# Designing a minibinder against a Vibrio EAL domain-containing protein

Target, an EAL domain-containing protein from Vibrio: LIISIGDWVLEQACLQLSRWQSDFQYLTLSVNVSYKQFTHPDFVTKVESVLERYPILPGTLKLELTETLLVDDIELTIAHMQALKVRGIIFSLDDFGTGYSSLQYLKRLPISQIKIDRSFVSELEDNPNDQSIVTATIAMAKALGIDVIAEGVET

Starting binder: GADRYFRLVSFEPDDEDREATFTFELLDGRRVELIMAAPDPDVEVYAEASYLGDNTYDITLRAEER

In silico complex, binder last:
Amino acid sequence: LIISIGDWVLEQACLQLSRWQSDFQYLTLSVNVSYKQFTHPDFVTKVESVLERYPILPGTLKLELTETLLVDDIELTIAHMQALKVRGIIFSLDDFGTGYSSLQYLKRLPISQIKIDRSFVSELEDNPNDQSIVTATIAMAKALGIDVIAEGVET
Amino acid sequence: GADRYFRLVSFEPDDEDREATFTFELLDGRRVELIMAAPDPDVEVYAEASYLGDNTYDITLRAEER
Repeated sequence: LIISIGDWVLEQACLQLSRWQSDFQYLTLSVNVSYKQFTHPDFVTKVESVLERYPILPGTLKLELTETLLVDDIELTIAHMQALKVRGIIFSLDDFGTGYSSLQYLKRLPISQIKIDRSFVSELEDNPNDQSIVTATIAMAKALGIDVIAEGVET
Repeated sequence: GADRYFRLVSFEPDDEDREATFTFELLDGRRVELIMAAPDPDVEVYAEASYLGDNTYDITLRAEER
């Protein structure tokens, strides 16, 4: 059921983006994609078929993935990301900063953005070792051309 | 970091489950409507918006089973 719901959300996202693009060219739409959905063998084909039904401007659809995706099947993840990147899909990695596994694969992932919890960044002044690790991670992301977003709770 | 000036202004679910409308107000006062076609009655839809800077806005769309 969650795969079916996720497929519906992707279709709705593309439908809505196609409606917006004549009036709101600077809007992007982000969709959280579960590990099970992203690693399904048909996922790339399903997304490509939706993009044919609802053409969108490249760079306006962003798929948000969590760091847990990297643990189970990095090679499949990279392959699917590369296939969809050719179609103009943007990838973001959520909840970054929870461990070393993300750093191991950051160079290989064709992602455009990582999101770091703002509360984690604010705690850096109390821990020099954590401060050094985050600074190095941000520098590496920037050197790889990856945008770094500090994200926190909004009202 | 990104500033979040862009908020959900209204959320109007139809209990008859045909459409959910999310209205977001941009910093320049324009309003963006996200209209979700009639979902399965067992599915809840969520949307939130962020301003990323440089006149760029991002809307995150989620759905989950009730």

All structures and binding outcomes here come from computation, and none has been measured.

## Candidate 1

The binder mutations are Tyr57→Glu and Ile59→Asn. Tyr57 and Ile59 pair through their backbones with the target's Tyr26–Ser30 stretch, while their side chains rest on its Leu27, Trp20 and Leu29. The result is a large predicted loss, with no reliable placement of the binder. Polar side chains probably suit this hydrophobic surface poorly.

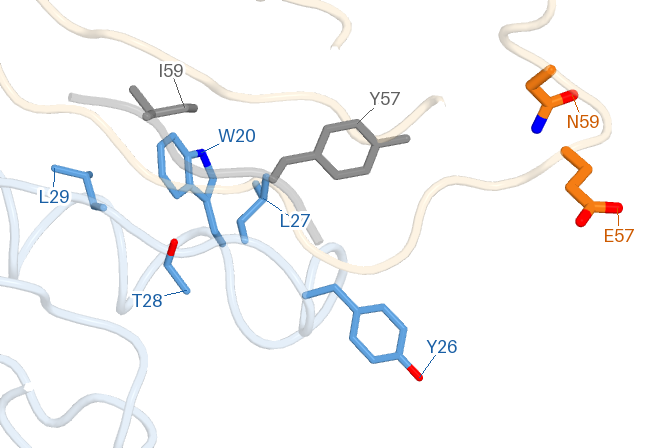
Tyr57→Glu and Ile59→Asn overlaid on the earlier pose near Trp20 and Tyr26–Leu29, with old side chains gray, new ones orange and target residues blue. The close-ups each come from a single predicted structure, whose polar contacts are dashed; the text counts only contacts that most of the models share.

## Candidate 2

Ile59→Val comes with Leu61→Phe, replacing residues that touch target Trp20, Leu29 and Ala13. The pair is predicted to be strongly deleterious, and the pose becomes uncertain. Valine may leave a gap, or phenylalanine may crowd its neighbors.

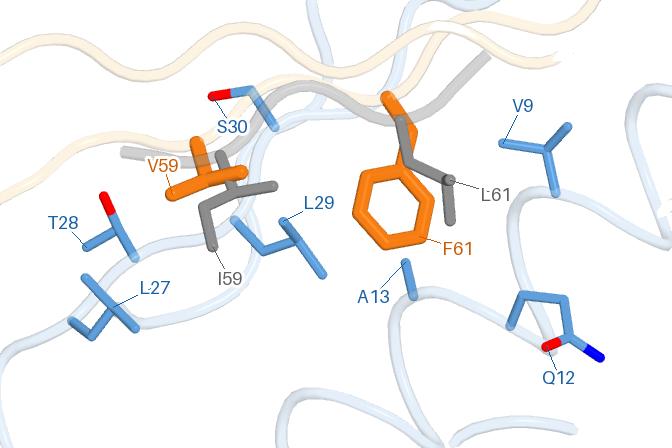
Ile59→Val and Leu61→Phe near target Val9, Ala13 and Leu29.

## Candidate 3

Glu16→Asp changes a loop residue with no steady contact, and Tyr57→Leu removes the ring lying against target Leu27. This candidate is expected to be a weaker binder. No dependable pose emerges, but the interface residue, Tyr57, is the likelier cause.

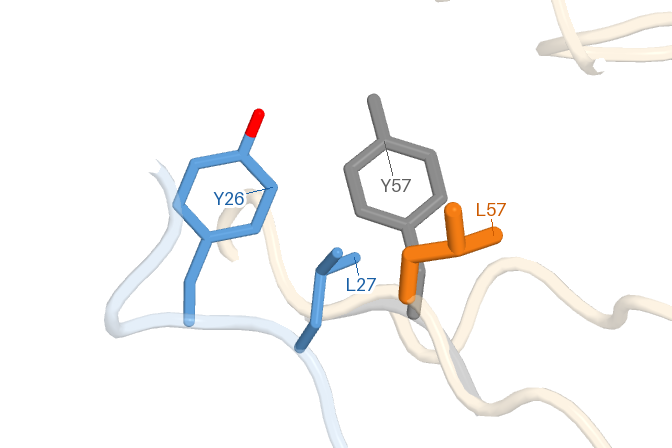
Tyr57→Leu beside target Tyr26 and Leu27.

## Candidate 4

Leu52→Lys alters a strand residue with no lasting hold on the target. It is predicted to be neutral. The lysine lands near target Lys62, where like charges should repel, yet the position appears tolerant.

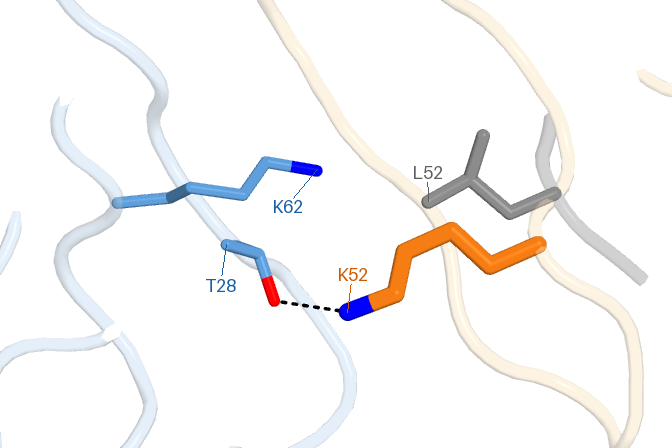
Leu52→Lys near target Thr28 and Lys62.

## Candidate 5

Leu61→Met and Ala63→Ser affect the strand that packs against target Ala13, Leu29 and Trp8. A predicted loss follows, without a settled pose. Methionine's flexibility or serine's polarity could loosen the hydrophobic fit.

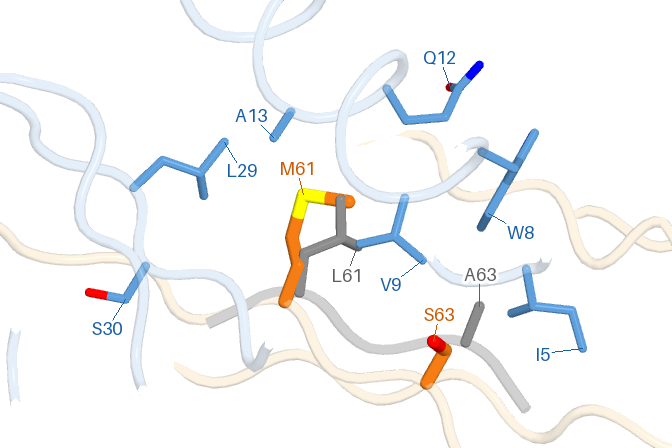
Leu61→Met and Ala63→Ser near target Trp8, Ala13 and Leu29.

## Candidate 6

Leu34→Phe and Ile59→Thr replace two residues that lean on target Trp20, with Leu34 also touching Gln16. Together they are predicted to be deleterious, and the binder's placement is unclear. Threonine keeps isoleucine's branching but offers less nonpolar surface, which may matter, as may phenylalanine's bulk.

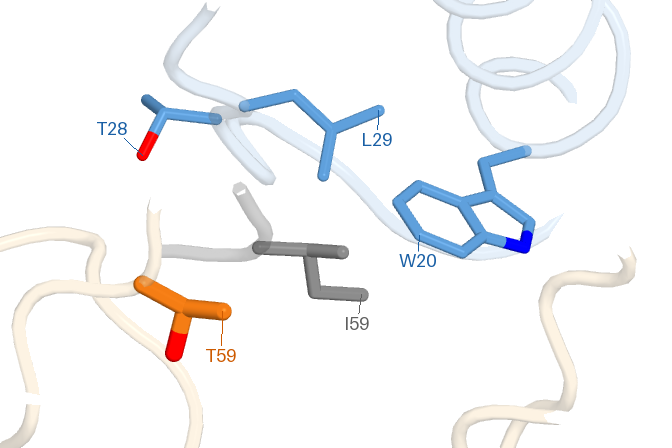
Ile59→Thr beside target Trp20, Thr28 and Leu29.

## Candidate 7

Arg4→Lys changes a loop residue that hydrogen-bonds with target Glu154 through a backbone contact, while Ile59→Asn again alters the packing on Trp20 and Leu29. A much weaker binder is expected, with no trustworthy pose. Since the first mutation is conservative, suspicion falls on Asn59.

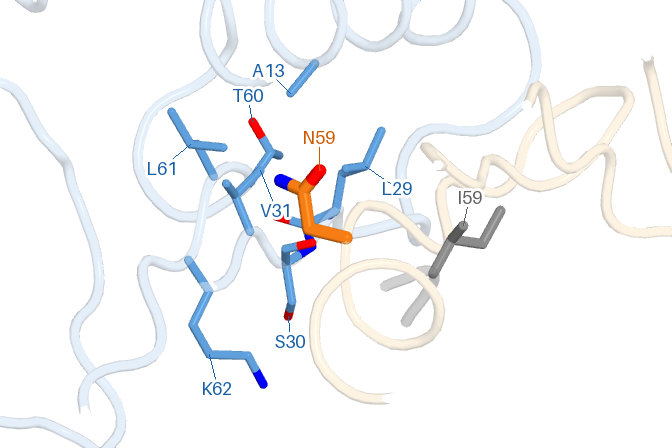
Ile59→Asn overlaid on the earlier pose near target Ala13 and Leu29–Val31.

## Candidate 8

Val43→Ile enlarges a side chain touching target Ile5, and Leu52→Glu puts an acid where leucine makes no steady contact. The pair brings a large predicted gain and becomes the running best.

Ile43 still rests on Ile5. Glu52 forms salt bridges with target Lys62 and Lys115 and a hydrogen bond to Gln113. This charge pairing is a plausible explanation, although neither mutation is tested alone.

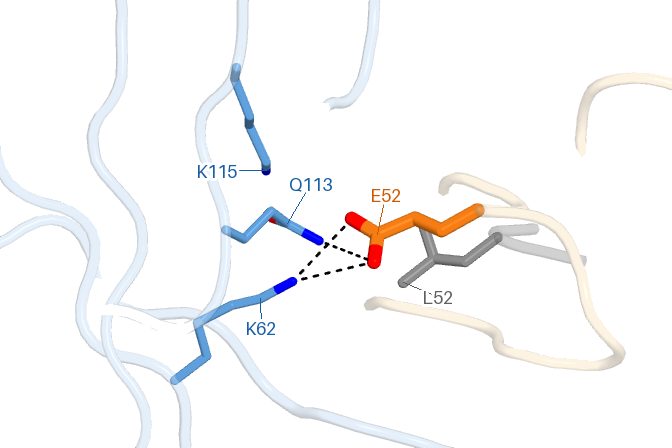
Leu52→Glu with target Lys62, Gln113 and Lys115.

## Candidate 9

Next come Leu26→Phe and Leu61→Ile. In the running best, binder Leu26 touches target Tyr26, and Leu61 touches Ala13. The combination is predicted to be beneficial, so both mutations are carried forward.

Phe26 packs against target Phe24, while Ile61 reaches Val9 and Val31 as well as Ala13. Either the aromatic contact or the fit of a branched, strand-favoring side chain could be responsible.

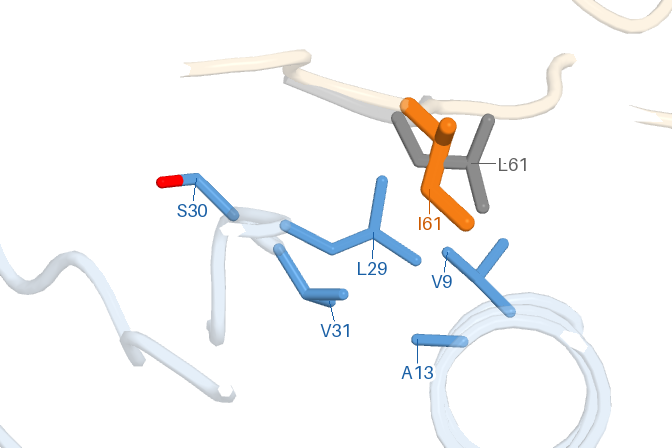
Leu61→Ile among target Val9, Ala13, Leu29 and Val31.

## Candidate 10

Tyr57→Leu is paired with Asp58→Asn. Tyr57 bonds to the backbone of target Tyr26 and Thr28. Asp58 hydrogen-bonds to Thr28 and Ser30 and forms a salt bridge with Lys62, though it also lies near Glu64. The outcome is a large predicted loss.

Asn58 keeps the hydrogen bonds but loses the salt bridge, and Leu57 loses the backbone bond to Tyr26. Removing the repulsion from Glu64 apparently does not compensate.

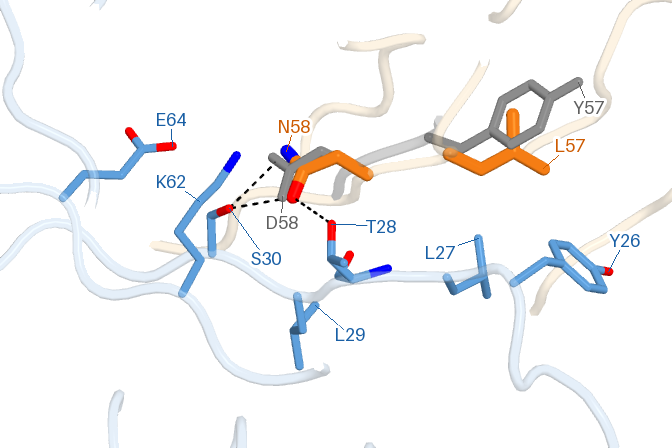
Tyr57→Leu and Asp58→Asn near target Tyr26–Ser30, Lys62 and Glu64.

## Candidate 11

Ala37→Leu replaces a residue that only grazes target Trp8 and Gln12, and Tyr57→Val changes the strand paired with Tyr26 and Thr28. This is expected to be a far weaker binder.

Val57 preserves the pairing and touches Leu27, and Leu37 gains a backbone hydrogen bond with Trp8. However, binder Phe6 and Phe26 lose their target contacts, as in candidate 10. Tyr57 may help position these neighbors.

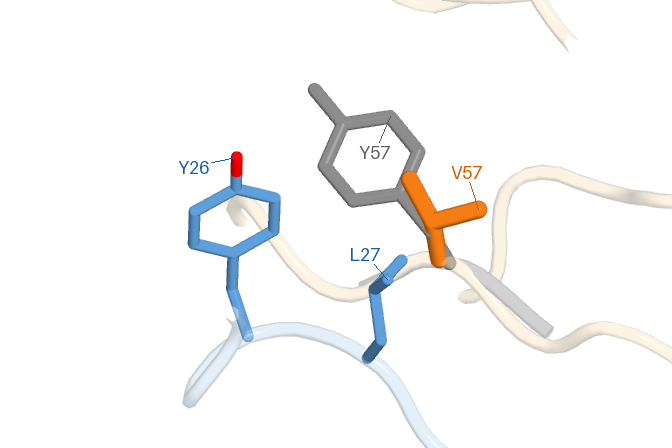
Tyr57→Val beside target Tyr26 and Leu27.

## Candidate 12

Asn55→Leu alters a loop residue just brushing target Tyr26, while Tyr57→Gly strips the side chain from a strand-pairing position. The pair is predicted to be highly deleterious, leaving the pose unresolved. Glycine's flexibility probably destabilizes the strand.

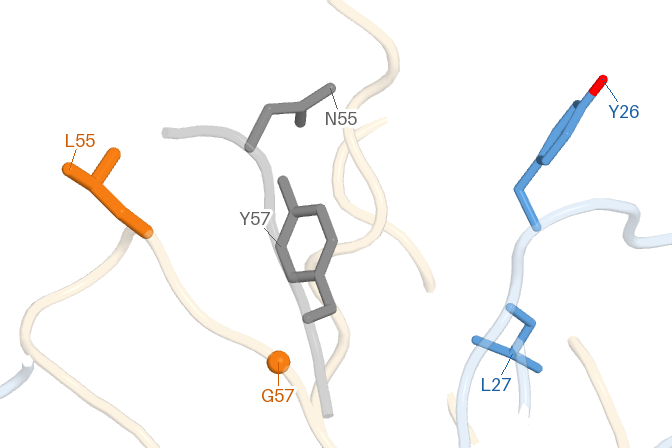
Asn55→Leu and Tyr57→Gly near target Tyr26 and Leu27.

## Candidate 13

The mutations are Glu33→Ile and Glu52→Tyr. Glu33 makes backbone-mediated hydrogen bonds with target Gln16 and Trp20, and Glu52 engages Lys62, Lys115, Gln113 and Ile149. Predicted binding is essentially unchanged, and the running best stands.

Ile33 retains the Trp20 bond, while Tyr52 keeps only the packing on Ile149. The salt bridges therefore seem dispensable here, perhaps because hydrophobic contact makes up for them.

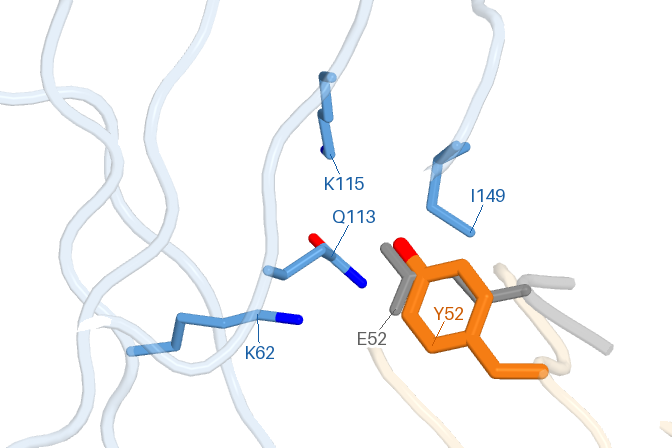
Glu52→Tyr near target Lys62, Gln113, Lys115 and Ile149.

## Candidate 14

Phe26→Gly removes the binder's ring from target Phe24, and Thr56→Val changes a residue at the fringe of target Tyr26. A large predicted loss results, with no convincing pose. Glycine may cost both the aromatic contact and some stability of the binder's sheet.

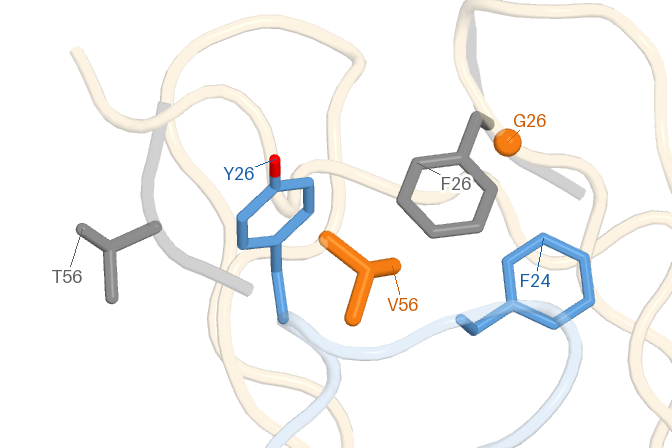
Phe26→Gly and Thr56→Val near target Phe24 and Tyr26.

## Candidate 15

Ala37→Gln lengthens a side chain in marginal contact with target Trp8 and Gln12. It yields a predicted gain and joins the running best.

Gln37 itself remains marginal, so its contacts do not explain the result. Elsewhere, Ile43 regains its packing on target Ile5, and Tyr57 on Leu27, suggesting an indirect effect.

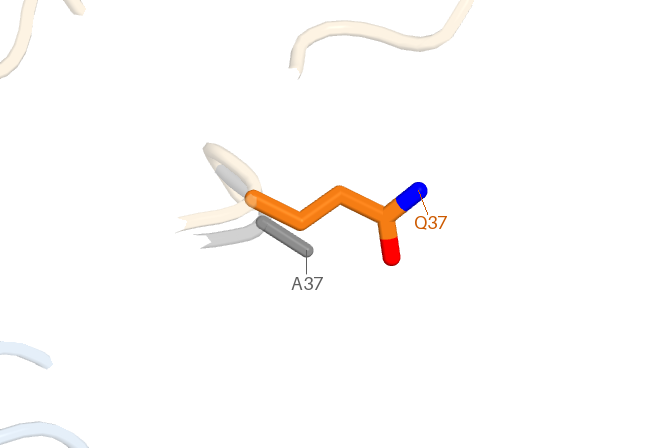
Ala37→Gln, with no target residue close enough to be drawn.

## Candidate 16

Tyr57→Met replaces the ring packed against target Tyr26 and Leu27, and Glu65→Lys reverses a charge that scarcely reaches Ile5. The candidate is expected to be a much weaker binder.

Met57 maintains the backbone pairing but loses both packing contacts and an additional hydrogen bond with Thr28. Lys65 stays peripheral. Strand pairing alone seems insufficient at position 57.

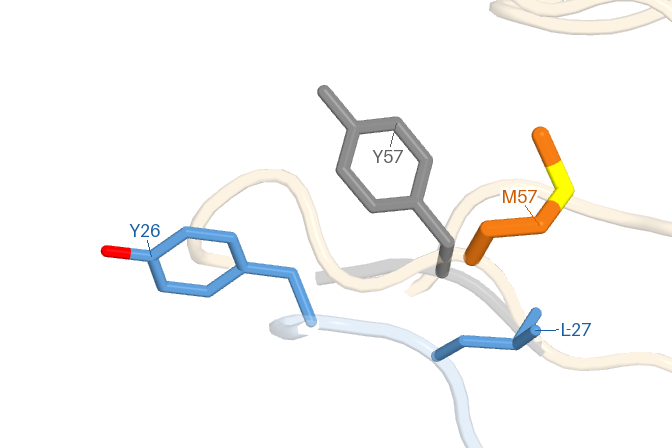
Tyr57→Met beside target Tyr26 and Leu27.

## What this target wants from a binder

Candidate 15 is the best overall. It carries Leu26→Phe, Ala37→Gln, Val43→Ile, Leu52→Glu and Leu61→Ile, for a large predicted gain over the start and a confidently modelled interface.

Final binder: GADRYFRLVSFEPDDEDREATFTFEFLDGRRVELIMQAPDPDIEVYAEASYEGDNTYDITIRAEER

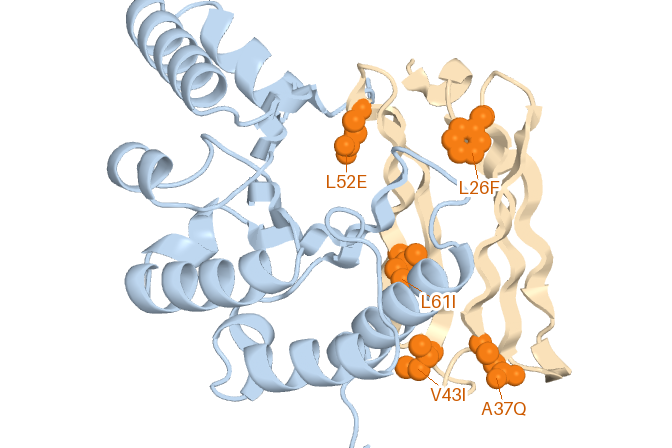
The final complex, with the target pale blue, the binder pale orange and side chains that differ from the start as orange spheres.

The predictions favor a binder strand, residues 57–61, that pairs with the backbone of target Tyr26, Thr28 and Ser30. Along it they favor tyrosine at 57, aspartate at 58 facing Lys62, and isoleucine at 59 and 61 against the target's hydrophobic residues. Every candidate that replaces Tyr57 or Ile59 shows a predicted loss, although each also carries a second mutation.

Around this strand, the favored design covers the target's nonpolar surface. Binder Phe26 meets Phe24, Val32 and Leu34 meet Trp20, and Ile43 meets Ile5, while Pro39, Val45 and Ala63 surround Trp8. Glutamate at 52 complements target Lys62 and Lys115, though tyrosine appears tolerable there. Glutamine is preferred to alanine at 37, for unclear reasons.

The predictions argue against smaller or polar residues at 59, losing the ring at 57 and glycine at 26. With less certainty, they also disfavor neutralizing Asp58 and placing phenylalanine or methionine at 61.